# Mutational analysis of a nanobody designed against an AAA-ATPase

The starting design was a 126-residue nanobody (VHH) that sat against a surface of helix, strand and loop on an AAA-ATPase. All structures and binding effects described here were inferred by computation, and none was measured.

Target sequence: MGAVTLVGDRQTGKTHGLLAVAVADAIRGRRVVYQAQTLTVAYDHMRDVAEMIPETLIRRVSRTNGKYRIELFNGGVVWFRSHGQEALPASRRIDTYLLDDWASSWVPKAASAAEFLYVAQMAEDA

Starting nanobody sequence: QVQLVESGGGSVQAGGSLRLSCAASGNTSSIKSMGWFRQAPGKEREGVAALSRRYGSTYYADSVKGRFTVSLDNAKNTVYLQMNSLKPEDTALYYCAASFLPPGRSLDWDDVADYWGQGTQVTVSA

In silico complex, binder last:
């Protein structure tokens, strides 16, 4: 598992960096989870990611049963979750896991099982 | 806040035409898509047509392709549904919807719509 930690003060572009990874990986057909502090913040960034992906690549956007996601025709997908939500079912392989505004030294089980893990933290939390 | 107001519904003989309008008011700048849904008595609500505000792309249910046309007047913030060659099966309550997300090619995005109109009745008699 490859892990990258983005450290910096608020407004240093850490979130934008995570969203850029989400877009790039989804376009390459990968399964991505983006996890924000709250579901409201996760939805705001779902809107951001949807704007960064060419519309012609998007098969479906969905909020069904609180499982916010953008699905692409090539099989790529980005799920948008809050810190308090349980991870996706274990039977779903996640290629890239993005933890935004993460203050803890531990990571969720699903995040540690991903092929790549990106964690954004404030400098004082690192 | 966005408000959506439908108009143009009514009764028509089979083979006839109707034009529905949906005027959007309020803070509409973040709306990325608008569309039309319908619900006949005893049936689930289904997507009819959707339009991307950014790209002007349009999407239609198979049951209405070639007969219905969705269009947008940006100056009036109004989306239209031109319904030609109407059939009794088109009888339904028609809803306008708007979303902060692109429509995708799937017309099952009603769970991601951020705003709904109150609906306008269309009745097509044999």

Residues are numbered sequentially along each chain, not by an antibody scheme. The nanobody's CDR1 and CDR2 faced two helical glutamates of the target, E51 and E55. CDR3 covered the target's helical residues Y43, M46, R47 and A50 and the strand and loop from R59 to T64. Each mutant was made from, and compared with, the best design so far, termed the reference.

## 1. S52R

S52R, in CDR2, was predicted to diminish binding. The serine had hydrogen-bonded to target E55, whereas the mutant yielded no reliable bound model. Although arginine complements glutamate in charge, it may have been too long for this site.

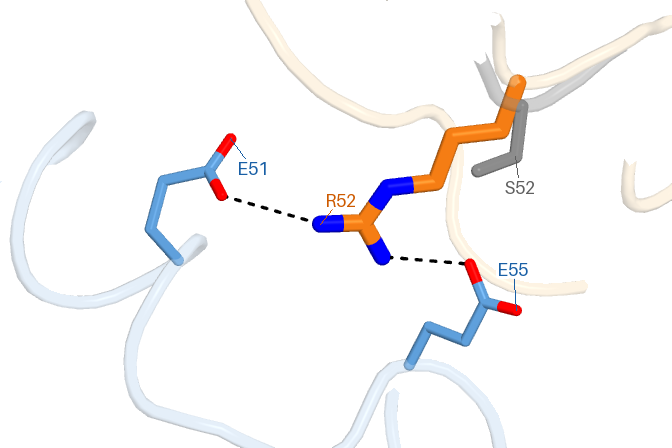
S52R near target E51 and E55, with the old side chain in gray, the new one in orange and target residues in blue. These views use one predicted model apiece and draw its polar contacts as dashes; only those that persist from model to model count as bonds in the text.

## 2. L101F+R105Y

The CDR3 pair L101F+R105Y left predicted affinity essentially unchanged. F101 kept the leucine's contacts with target Y43, M46, R47 and V61 and added A50, while Y105 lay against target F73 as the arginine had. Elsewhere, one hydrogen bond appeared, but two were lost along with some packing, so gains and losses may have cancelled. Neither mutation was kept.

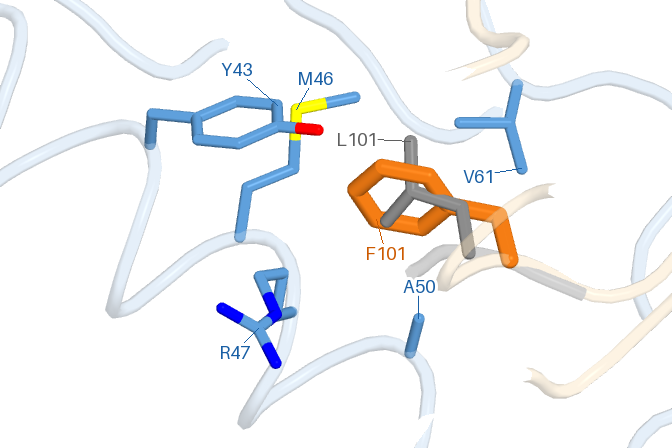
L101F with target Y43, M46, R47, A50 and V61.

## 3. Y59K

Predicted affinity fell with Y59K in CDR2. The tyrosine had only grazed target E55, and the lysine mutant could not be placed with confidence. So faint a contact does not explain the loss.

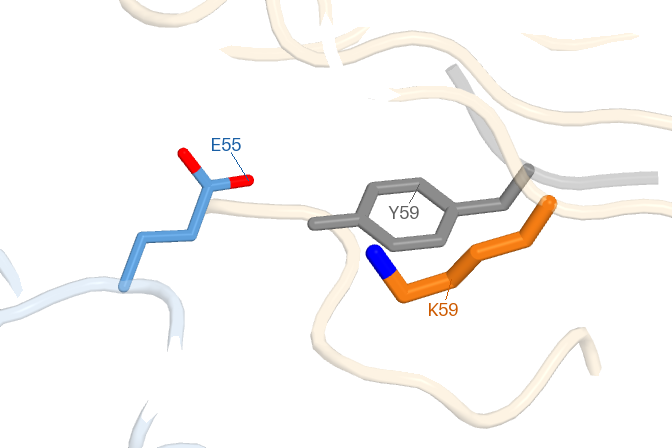
Y59K beside target E55.

## 4. Y59F

Y59F made no appreciable difference to predicted binding, and the reference stood. The phenylalanine had no persistent target contact, and nanobody R54 lost its hydrogen bond to the backbone of target E51. Together with Y59K, this suggested that the ring mattered more than the hydroxyl, perhaps by supporting the nanobody's own structure.

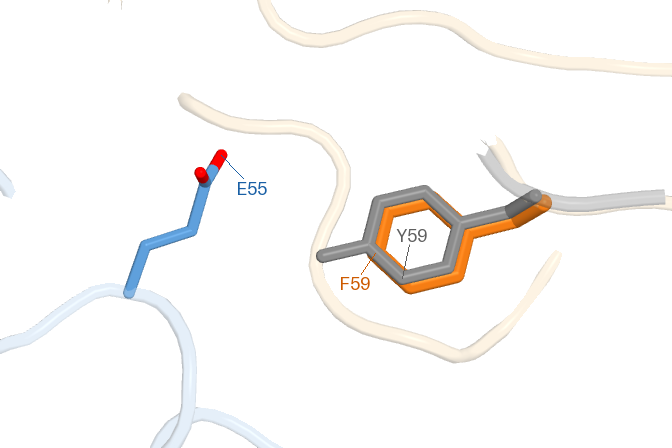
Y59F beside target E55.

## 5. Y55S+S106Q

Y55S+S106Q was predicted to stabilize the complex and became the reference. In CDR2, a tyrosine resting against target E55 gave way to a serine hydrogen-bonded to it, a plausible match for a carboxylate. In CDR3, Q106 hydrogen-bonded to target R59, replacing the serine's main-chain bond with that residue. The two contributions could not be separated.

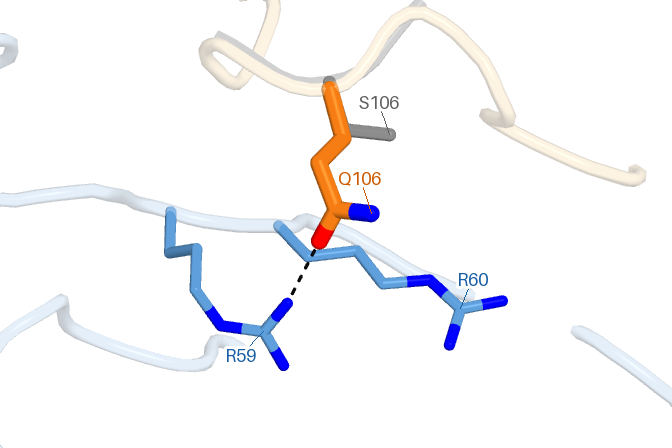
S106Q with target R59 and R60.

## 6. R54Y

With R54Y in CDR2, predicted affinity fell sharply. In the reference, the arginine formed salt bridges with target E51 and E55 and hydrogen bonds to the backbone of target A50, E51 and I53. No dependable pose emerged for the mutant, probably because a neutral ring could not replace a charged group that donates several hydrogen bonds.

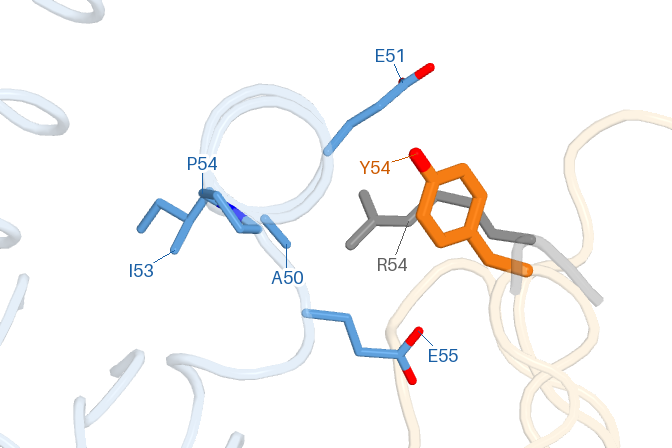
R54Y with target A50, E51, I53, P54 and E55.

## 7. Y59Q+F100I

Y59Q+F100I was predicted to destabilize the complex severely. It removed the CDR2 ring at the edge of target E55 and the CDR3 ring lying against target R47, and the resulting pose was uncertain. Aromatic faces pair well with arginine, but either mutation could have caused the loss.

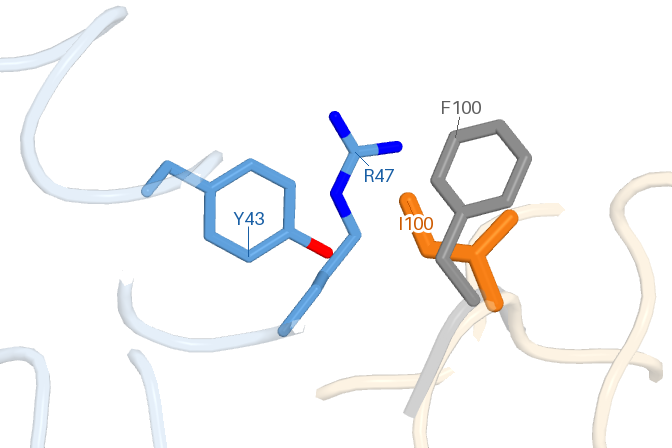
F100I with target Y43 and R47.

## 8. K32Y

Predicted affinity rose with K32Y in CDR1, which was carried forward. The lysine's salt bridge to target E51 was replaced by a ring that lay against both E51 and E55 and hydrogen-bonded to E55. Nanobody P102 shifted its contacts from target E55 to I58 and V61, and R54 lost a bond to the target backbone. Broader coverage of the glutamates apparently outweighed the lost charge.

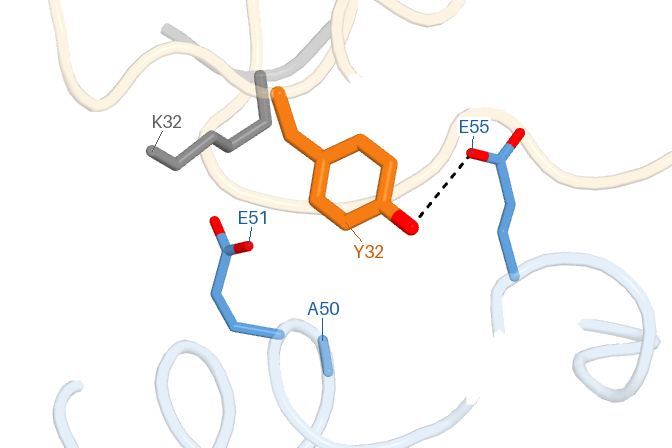
K32Y with target A50, E51 and E55.

## 9. D114L

D114L, in CDR3, was predicted to diminish binding greatly. The aspartate had made a hydrogen bond with target Y43 and a salt bridge with target R63, whereas leucine scarcely reached either. These polar partners appeared to need a carboxylate.

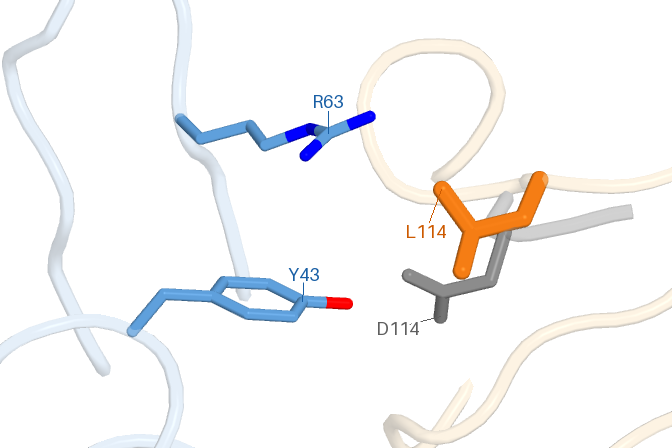
D114L with target Y43 and R63.

## 10. P102Y+D108Y

A steep fall in predicted affinity followed P102Y+D108Y, both in CDR3. The proline had nestled against target I58 and V61, and the aspartate had formed a salt bridge with target R60. The mutant had no trustworthy pose. Added bulk, lost loop rigidity or lost charge could each have been responsible.

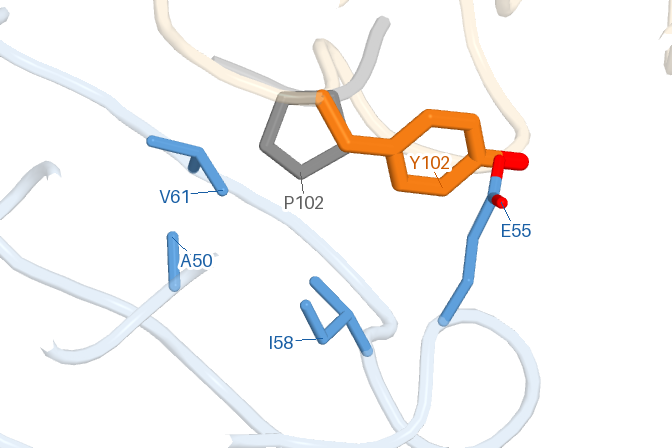
P102Y with target A50, E55, I58 and V61.

## 11. L101N+D111Y

L101N+D111Y was also predicted to destabilize the complex markedly, and its binding mode was unresolved. Asparagine put a polar amide where leucine had contacted target Y43, M46, R47 and V61. Tyrosine displaced a CDR3 aspartate that had hydrogen-bonded to target S62 and T64 and the backbone of R63 and T64. Both were plausible mismatches, but neither was isolated.

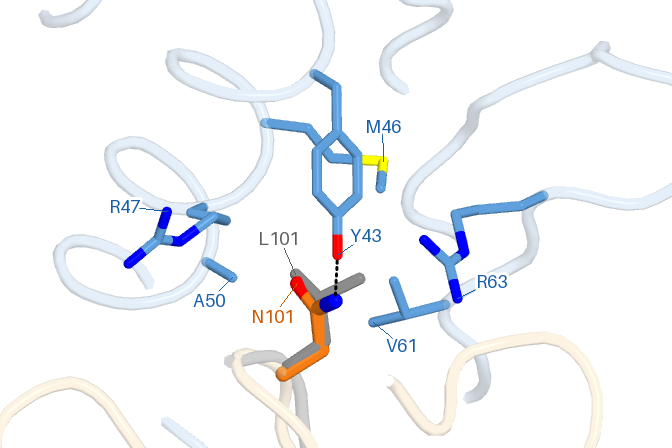
L101N with target Y43, M46, R47, A50, V61 and R63.

## 12. L101I

L101I alone caused a large drop in predicted affinity, and no convincing complex was obtained. Isoleucine matches leucine in size and hydrophobicity but branches closer to the backbone. The patch around target M46 and V61 therefore seemed to select for shape as well as nonpolar character.

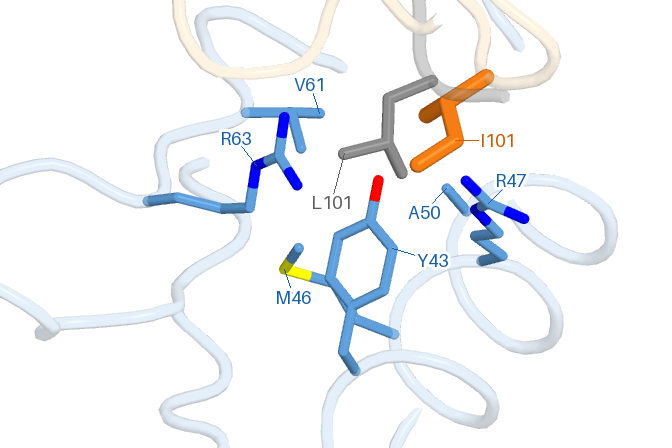
L101I with target Y43, M46, R47, A50, V61 and R63.

## 13. G104K+D114E

Predicted binding held steady with G104K+D114E in CDR3, and the pair was not adopted. E114 preserved the bonds to target Y43 and R63, consistent with a need for a carboxylate. Whereas the glycine had only brushed target R59, K104 lay against target V61 and hydrogen-bonded to its backbone. This gain may have been offset as nanobody L101 lost contact with target Y43, and P102 with target I58.

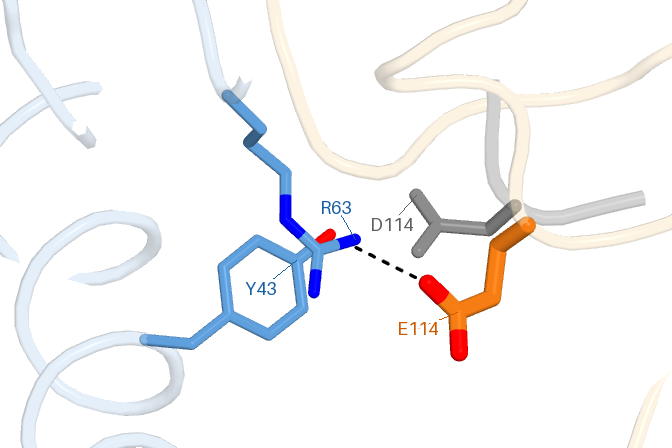
D114E with target Y43 and R63.

## 14. F100W+D114L

F100W+D114L was predicted to diminish binding substantially. It enlarged the ring facing target R47 and removed the acid serving target Y43 and R63, leaving no credible pose. Because D114L had produced a large loss by itself, the tryptophan could not be judged.

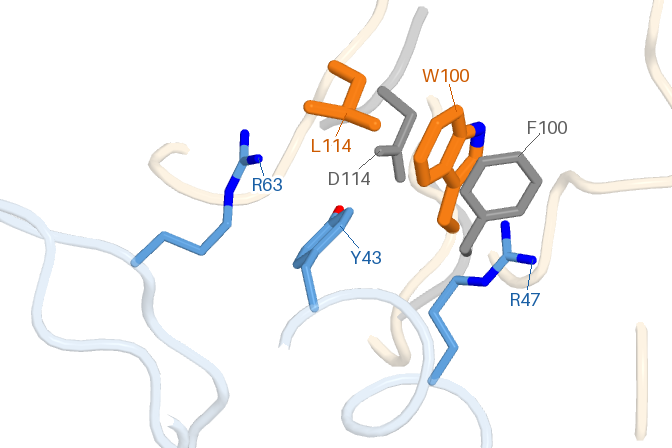
F100W+D114L with target Y43, R47 and R63.

## 15. R54H

Under R54H, predicted affinity fell. The arginine's salt bridge with target E51 disappeared, and histidine made only glancing contact with E51 and E55. As with R54Y, the replacement probably lacked the reach and positive charge suited to this acidic site.

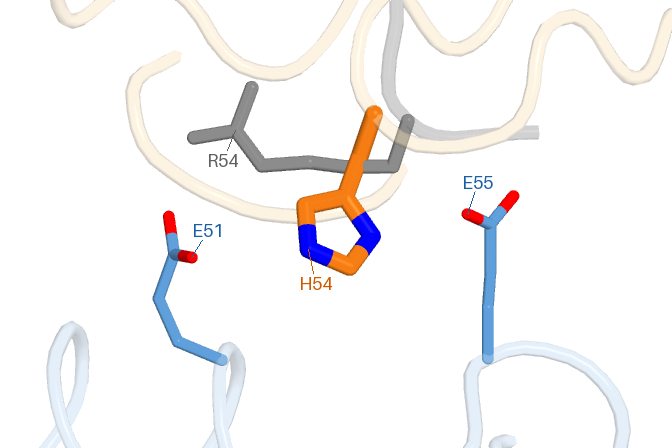
R54H with target E51 and E55.

## 16. Y32H+V112Q

Y32H+V112Q was predicted to destabilize the complex. H32 hydrogen-bonded to both target glutamates but, unlike the tyrosine, packed only against E55. In CDR3, Q112 gained a bond to the backbone of target V61 and kept contact with V61 and R63, but lost the valine's contact with S62. Nanobody P102 and D111 also lost contacts, with target I58 and S62 respectively. The new hydrogen bonds seemingly did not make up for the poorer fit.

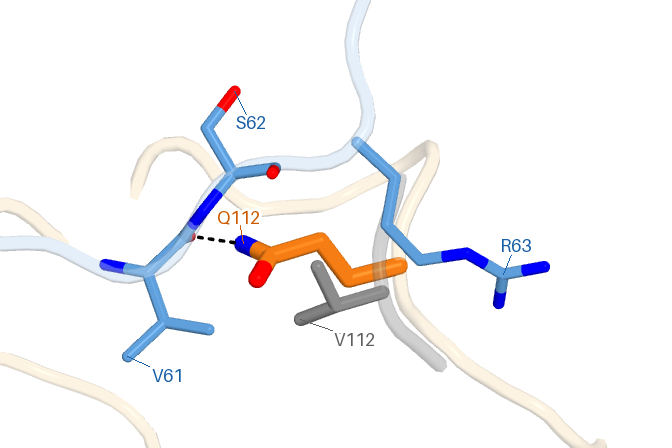
V112Q with target V61, S62 and R63.

## 17. L101V+D114V

For L101V+D114V, predicted affinity fell steeply. V101 still touched target R47 and V61 but no longer reached Y43 or M46, and V114 lost the aspartate's bonds to target Y43 and R63. Both changes echoed earlier losses, although their shares remained unknown.

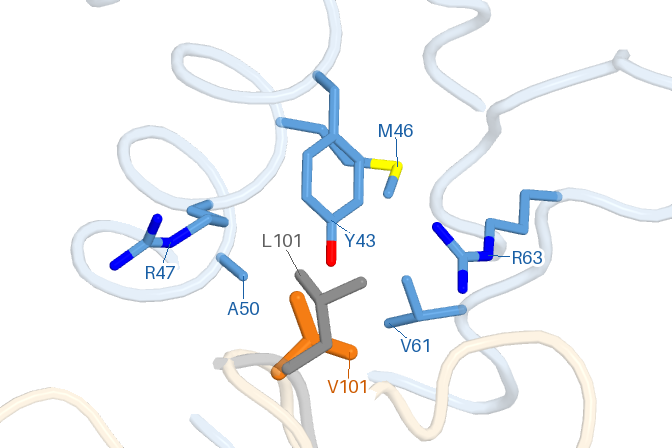
L101V with target Y43, M46, R47, A50, V61 and R63.

## 18. L101F

L101F by itself was predicted to boost binding, and it became the reference. The ring retained all of the leucine's partners and extended to target A50. Nanobody P102 regained contact with target E55, and D111 added a backbone hydrogen bond to target R63. Phenylalanine probably filled the patch more completely while avoiding the early branching of isoleucine and valine. The neutral result in mutant 2 may have reflected R105Y or the earlier background.

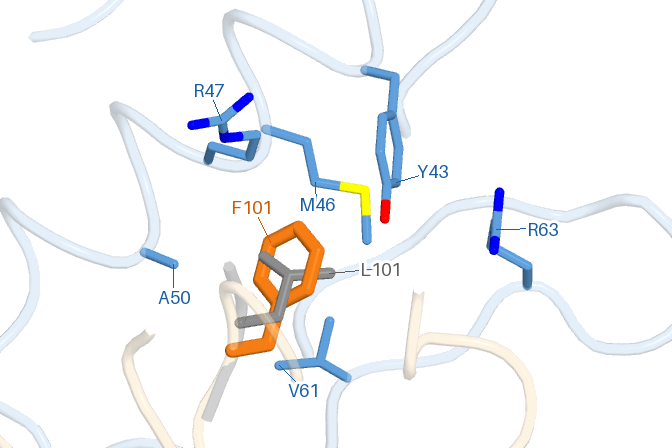
L101F with target Y43, M46, R47, A50, V61 and R63.

## The final design and the target's preferences

The best design carried K32Y+Y55S+L101F+S106Q. Its interface was modelled with confidence, and its predicted affinity was far above that of the starting design.

Final nanobody sequence: QVQLVESGGGSVQAGGSLRLSCAASGNTSSIYSMGWFRQAPGKEREGVAALSRRSGSTYYADSVKGRFTVSLDNAKNTVYLQMNSLKPEDTALYYCAASFFPPGRQLDWDDVADYWGQGTQVTVSA

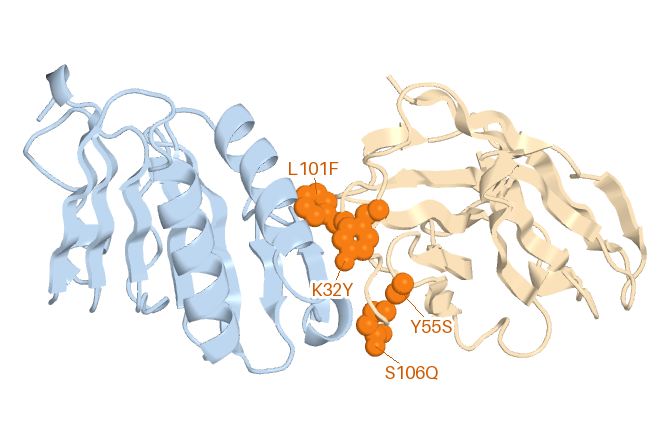
The final complex, with the target in pale blue, the nanobody in pale orange and side chains that differ from the start as orange spheres.

Around target E51 and E55, the predictions favored arginine at nanobody position 54, tyrosine at 32, serine at 52 and an aromatic ring at 59. Serine at 55 was favored only in combination with Q106, which made no notable contact in the final model. On the patch formed by target Y43, M46, R47, A50 and V61, they favored phenylalanine at nanobody position 101. Target Y43 and R63 called for a carboxylate at 114. Nanobody F100, P102, D108, D111 and V112 completed the main interface and appeared worth retaining, although each was varied only in pairs.

The predictions argued against beta-branched residues at 101, nonpolar residues at 114 and loss of the arginine at 54. They also disfavored adding positive charge at 52 or 59 merely because a target glutamate lay nearby.